Interviewer: The target is an SRPBCC family protein from Chloroflexota, possibly just one domain of it. Its sequence: MVEINREVIIDASLERIFVYLSKPGNLPDIWPSLILIKNERLLPNGGYSFQWEYKMFGMHFKGTGEYTHIVPNQWFTVTIKGNLESVITWTFRPNDGQTRVTFTIEYQTPLPILNRIGKMIIENMNEREADLILANLQAIFTGNQSKNR

The starting binder is an antibody Fv, with heavy (HC) and light (LC) chains each numbered sequentially: VH: EVQLQESGPSLVKPSQTLSLTCSVTGDVSNLLGWSWIRKFPGNKLEYMGYIRDPTFFSYHPSLKSRISITRDTSKNQHYLQLSSVTTEDTATYYCANRLLDYWGEGTLVTVSA VL: DIVLTQSPATLSVTPGDSVSLSCRASQSISSFLHWYQQKSHESPRLLIKYADELESGIPSRFSGSGSGTDFTLSINSVETEDFGMYFCQQSRKRPRTFGGGTKLEIK

Where does it sit?

Designer: Mostly across the target's strands, with acidic E3, E7 and E106, basic R6 and R93, and hydrophobic W75 and V87. Every structure and outcome here is a prediction, with no measured affinity behind it. Each round is compared with the parent, the best design so far.

Interviewer: Should I expect HC R98K to boost binding?

Designer: No, expect about the same. Lysine keeps the positive charge and, like arginine, forms salt bridges with the target's E3 and E106. The parent stays.

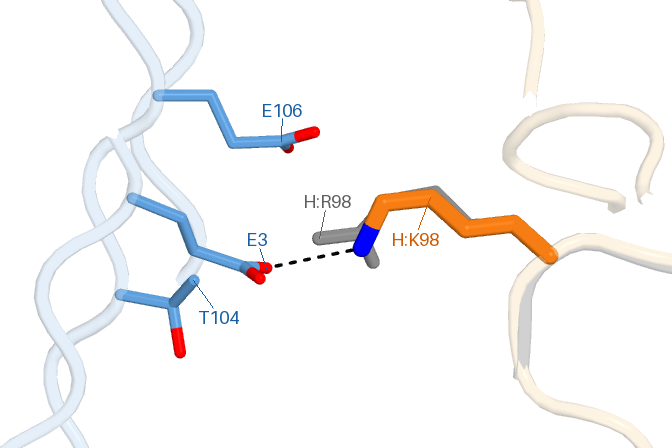
HC R98K near target E3, T104 and E106, with the old side chain gray, the new one orange and target residues blue. Here and below, any dashes link polar atoms that lie close in one sampled model; the text counts only contacts that most of the models share.

Interviewer: Does LC S30N push affinity up or down?

Designer: Sharply down, the prediction says. Serine only grazes the target's E7, yet with asparagine the complex cannot be placed reliably. There may be little room here.

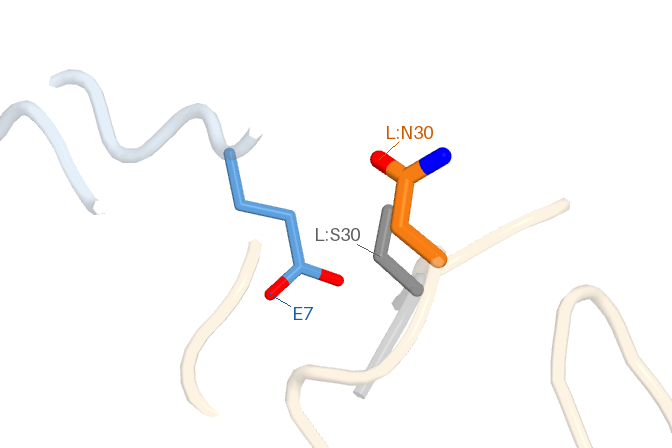
LC S30N beside target E7.

Interviewer: Is HC L32R + HC R98K + LC S30R predicted to improve on the parent?

Designer: No, a large step backward, with no dependable binding arrangement. R98K was harmless alone, so suspicion falls on the new arginines. One replaces a leucine resting against the target's W75, and the other puts bulk beside its E7. Their effects can't be separated.

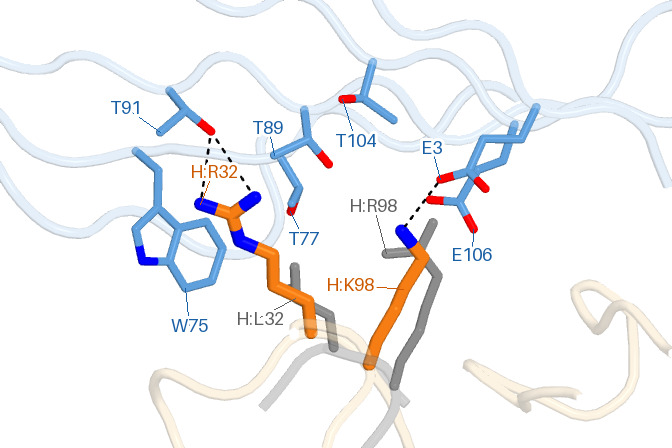
HC L32R and HC R98K, with target E3, W75 and E106 among the residues drawn.

Interviewer: Should I expect a boost from LC S30A?

Designer: No, expect little change. Alanine nestles against the target's E7, so the serine hydroxyl appears dispensable. We keep serine.

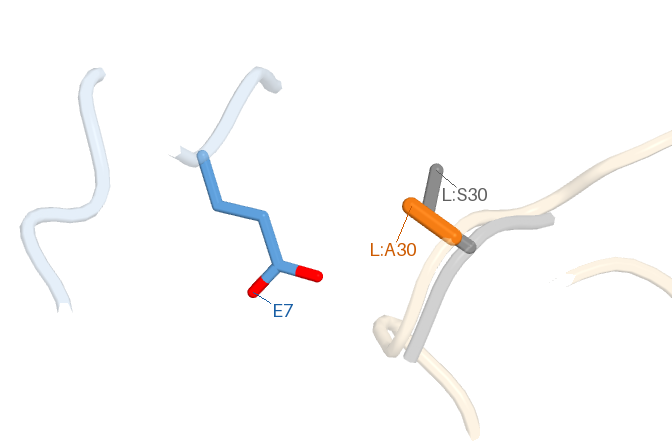
LC S30A next to target E7.

Interviewer: Which way does LC S31H move affinity?

Designer: Far down, as modelled. Serine hydrogen-bonds to the target's E7 through both backbone and side chain. With histidine the docking becomes uncertain, perhaps because a ring cannot fit that close geometry.

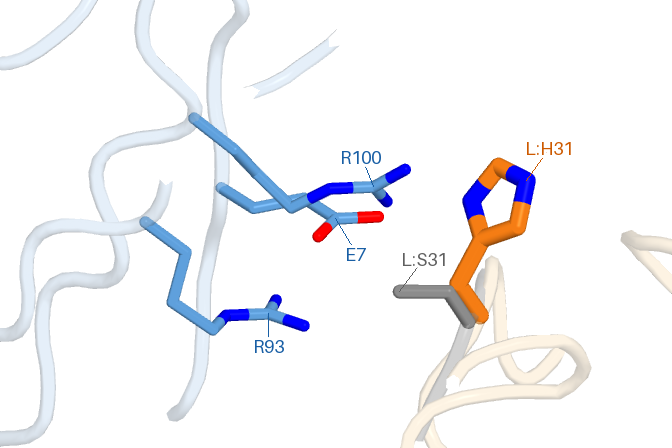
LC S31H with target E7, R93 and R100.

Interviewer: Would HC S29T + HC R52A + HC F56I beat the parent?

Designer: No, it is predicted to be much worse, with no settled orientation. HC S29 merely brushes the target's H69. But HC R52 pairs with target E106 and lies against V87, while HC F56 covers target M1, S86, V87 and E106. Losing that charge and ring together is a plausible cause, though neither is isolated.

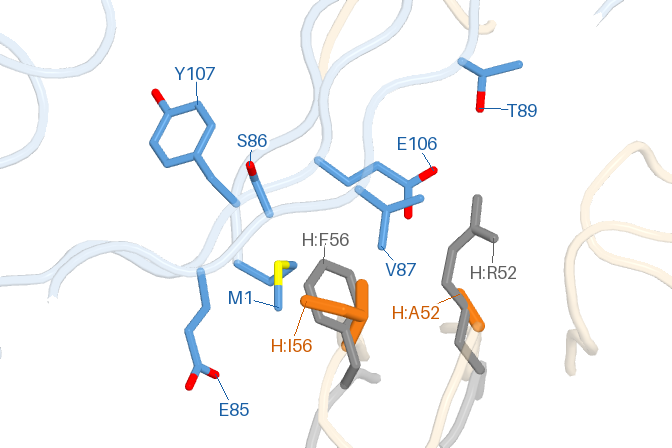
HC F56I and HC R52A amid target M1, S86, V87 and E106.

Interviewer: Should LC S30H strengthen binding?

Designer: No, expect a steep decline, and no trustworthy fit. With alanine tolerated and asparagine and histidine not, this spot by the target's E7 seems to need a small side chain.

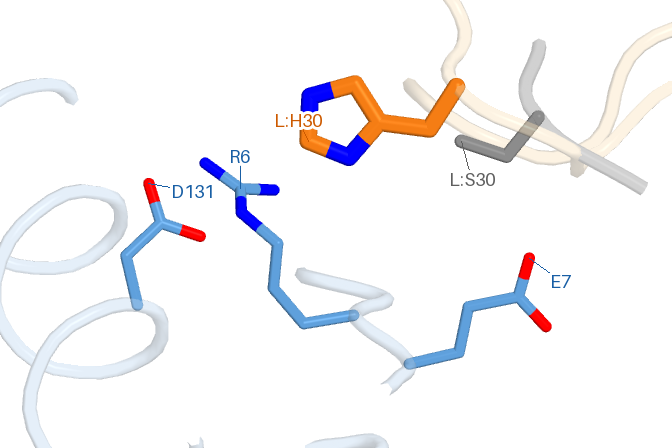
LC S30H near target R6, E7 and D131.

Interviewer: And HC R52K, up or down?

Designer: A long way down in the prediction, which finds no convincing complex. Charge alone evidently isn't enough. Arginine's reach and flat guanidinium group may be what let it meet the target's E106 while lying against V87.

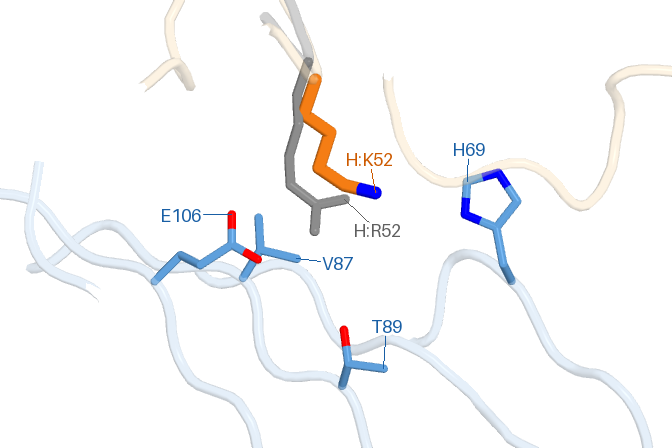
HC R52K with target V87, T89 and E106.

Interviewer: Is LC R92Y predicted to be an improvement?

Designer: Yes, an improvement, and it becomes the parent. Arginine sat close to the target's R6, positive against positive. Tyrosine hydrogen-bonds to R6 instead and keeps the backbone bond to target N5. Relieving that repulsion probably helps.

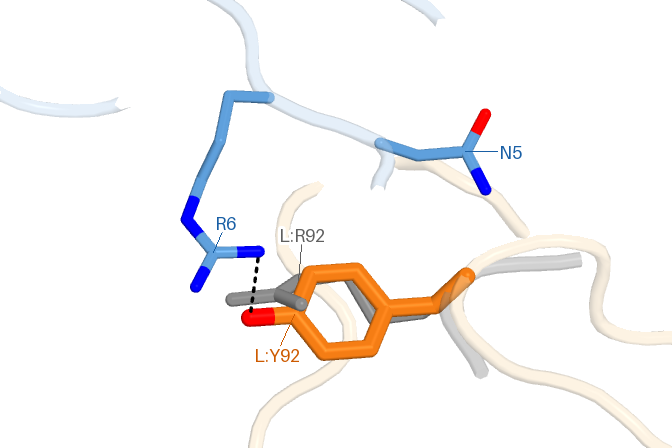
LC R92Y beside target N5 and R6.

Interviewer: Should I expect LC F32Y to boost binding?

Designer: No, expect a large drop, with the binder's placement left in doubt. Phenylalanine is tucked against the target's N5, R6, E7 and T102. The added hydroxyl may have neither space nor a partner there.

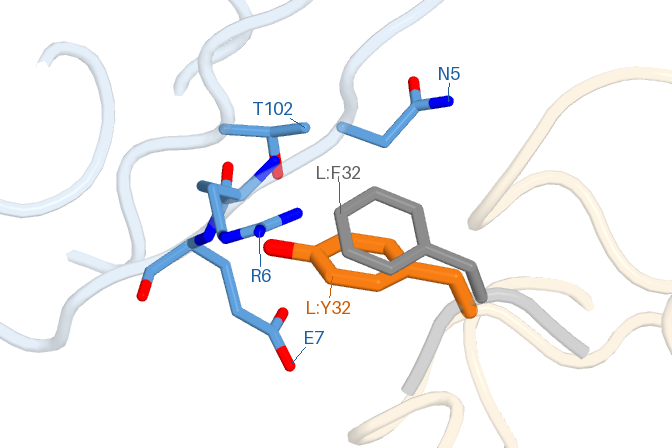
LC F32Y laid onto the earlier design's pose, with target N5, R6, E7 and T102.

Interviewer: What's your view on HC F57Y?

Designer: Predicted affinity moves in neither direction, it seems. Both rings only skim the target's M1, so the hydroxyl has little to influence. Phenylalanine stays.

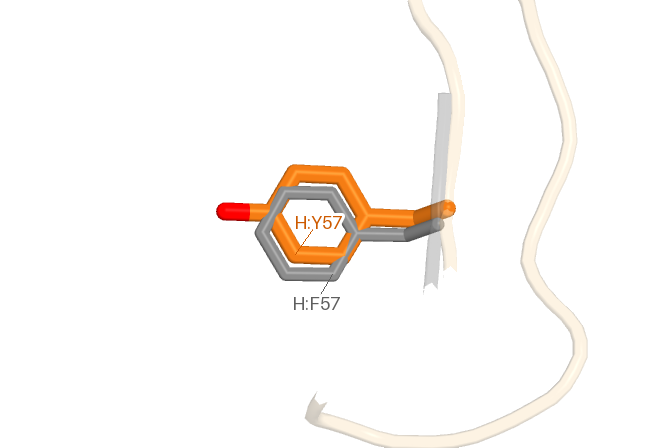
HC F57Y, with no target residue near enough to draw.

Interviewer: Does HC N30L + HC T55K + HC R98K improve on the parent?

Designer: Yes, a predicted improvement, and we carry all three forward. Asparagine touched the target's W75, and leucine extends that to V71, suiting a hydrophobic patch. HC T55 was only marginally touching target E85 and Q108, whereas lysine forms a salt bridge with E85 and a backbone hydrogen bond to Q108.

At HC 98, the modelled salt bridge shifts from target E106 to E3. HC Y50 also picks up contact with target M1 as HC S58 loses it. R98K was neutral earlier, which points toward the other two edits, but neither can be credited individually.

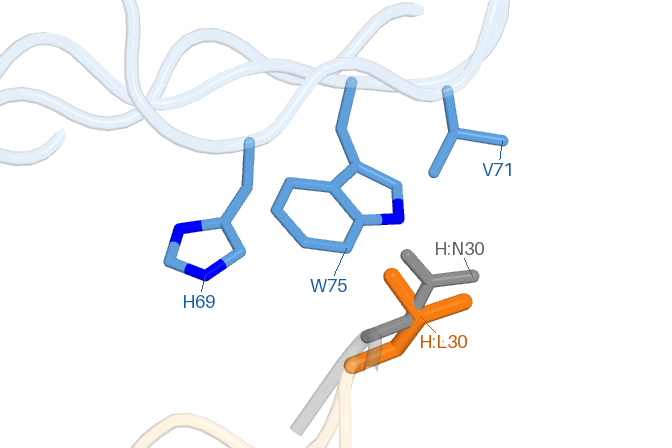
HC N30L with target H69, V71 and W75.

Interviewer: Should I expect a boost from LC R96Y?

Designer: Yes, a boost is predicted, making this the parent. Arginine's salt bridge to the target's E3 becomes a tyrosine hydrogen bond. LC R94 takes up a salt bridge with E3, giving up its bond to the target's M1 backbone, and HC Y50 settles against target E106. With HC K98 also nearby, E3 may already have enough positive partners.

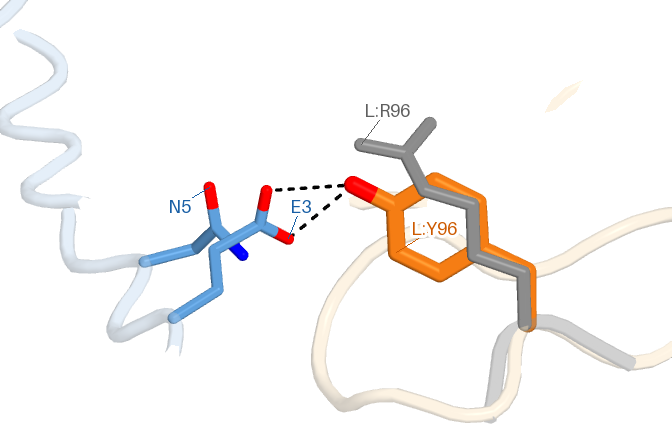
LC R96Y near target E3 and N5.

Interviewer: Does the reversal LC Y92R push affinity up or down?

Designer: Neither, by the prediction, so tyrosine stays. Arginine still bonds to the target's N5, but trades the hydrogen bond to R6 for the old like-charge pairing. The contacts don't explain why that now costs so little. Tyrosine's advantage may depend on the rest of the interface.

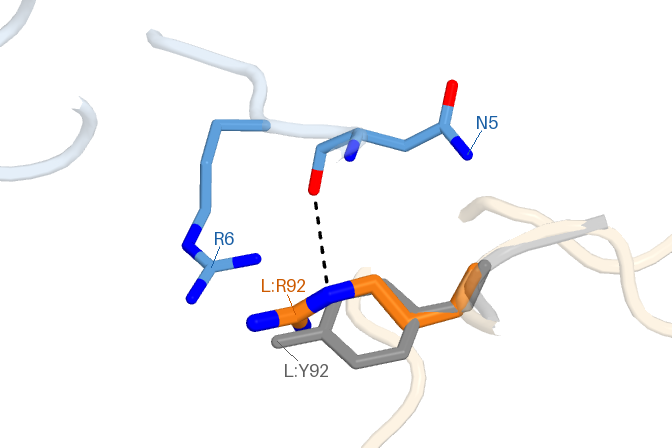
LC Y92R beside target N5 and R6.

Interviewer: Is LC F32G predicted to do better than the parent?

Designer: No, far worse, and no credible complex emerges. Glycine removes the ring that lay over the target's N5, R6, E7 and T102. Taken with the tyrosine result, this suggests a close fit for phenylalanine.

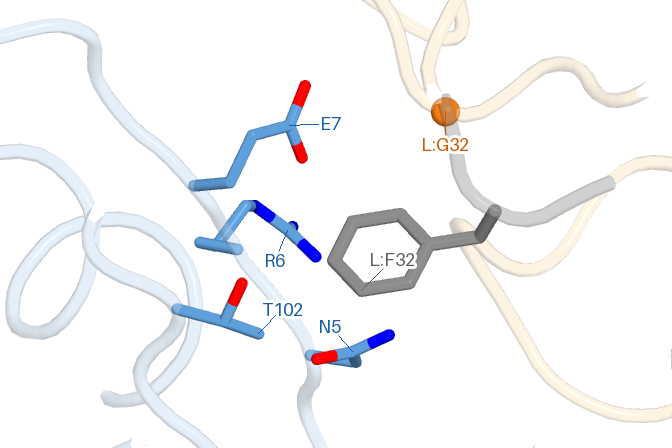
LC F32G with target N5, R6, E7 and T102.

Interviewer: Should HC F56V boost binding?

Designer: No, expect a major decline. In this parent, phenylalanine spans the target's E85, S86, V87, E106, Y107 and Q108. Valine keeps V87 and E106 and touches M1, but loses the rest.

Farther off, HC L30 loses target W75, HC L32 loses H69 and HC Y50 loses M1, although LC R94 regains its bond to the M1 backbone. The broad ring seems to seat the whole heavy chain.

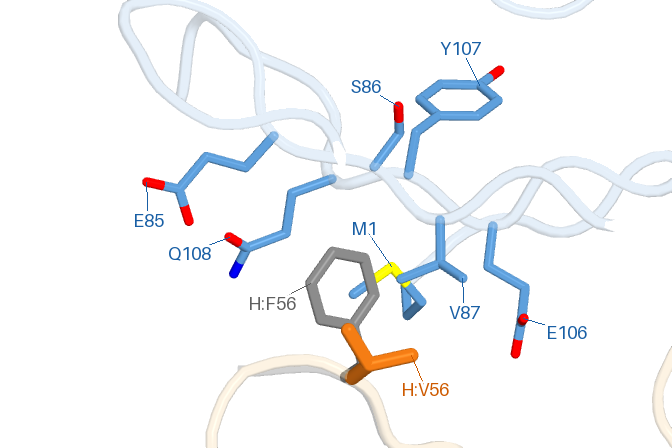
HC F56V among target M1, E85, S86, V87, E106, Y107 and Q108.

Interviewer: Where does HC K98H take affinity?

Designer: Neither up nor down, as computed, so lysine remains. In this parent it bridges the target's E3 and E106, while the shorter, mostly neutral histidine holds no lasting contact. Those bridges appear dispensable, perhaps because other binder residues engage both glutamates.

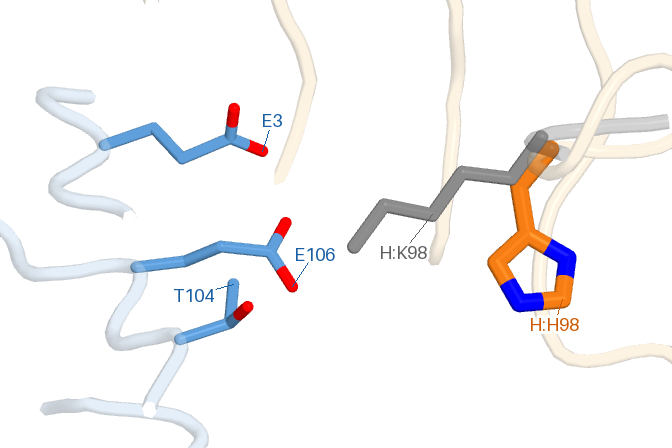
HC K98H near target E3, T104 and E106.

Interviewer: Which design is best overall?

Designer: The one carrying HC N30L + HC T55K + HC R98K + LC R92Y + LC R96Y. It is predicted to bind far better than the start, with a confidently modelled interface. Its sequence: VH: EVQLQESGPSLVKPSQTLSLTCSVTGDVSLLLGWSWIRKFPGNKLEYMGYIRDPKFFSYHPSLKSRISITRDTSKNQHYLQLSSVTTEDTATYYCANKLLDYWGEGTLVTVSA VL: DIVLTQSPATLSVTPGDSVSLSCRASQSISSFLHWYQQKSHESPRLLIKYADELESGIPSRFSGSGSGTDFTLSINSVETEDFGMYFCQQSYKRPYTFGGGTKLEIK

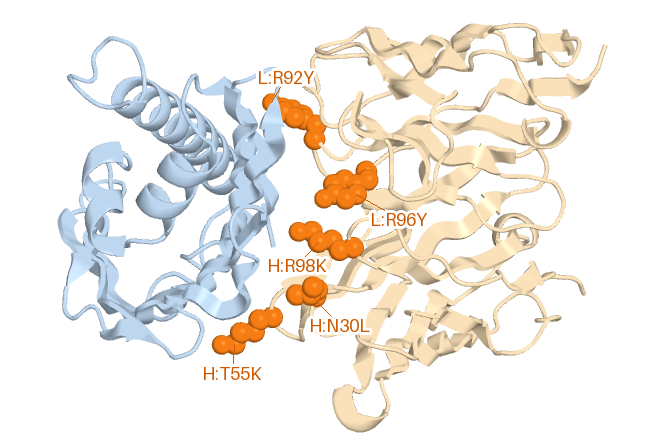
The whole final complex, with the target pale blue, the binder pale orange and side chains that differ from the start as orange spheres.

Interviewer: So what does this target want from a binder?

Designer: The predictions favor phenylalanine at LC 32, over the target's N5 to E7, and at HC 56, by its V87 and E106. They favor arginine specifically at HC 52 for target E106, serine at LC 31 for target E7, and a small residue at LC 30.

Around that core, they favor tyrosine at LC 96 for target E3 and, less firmly, at LC 92 for target R6. Leucine at HC 30 on the V71 and W75 patch and lysine at HC 55 facing E85 are supported only as part of a combination. HC 57 and HC 98 tolerate the changes tried.

They argue against bulk at LC 30 or LC 31, shrinking either key phenylalanine, adding a hydroxyl at LC 32, and assuming lysine can stand in for arginine at HC 52.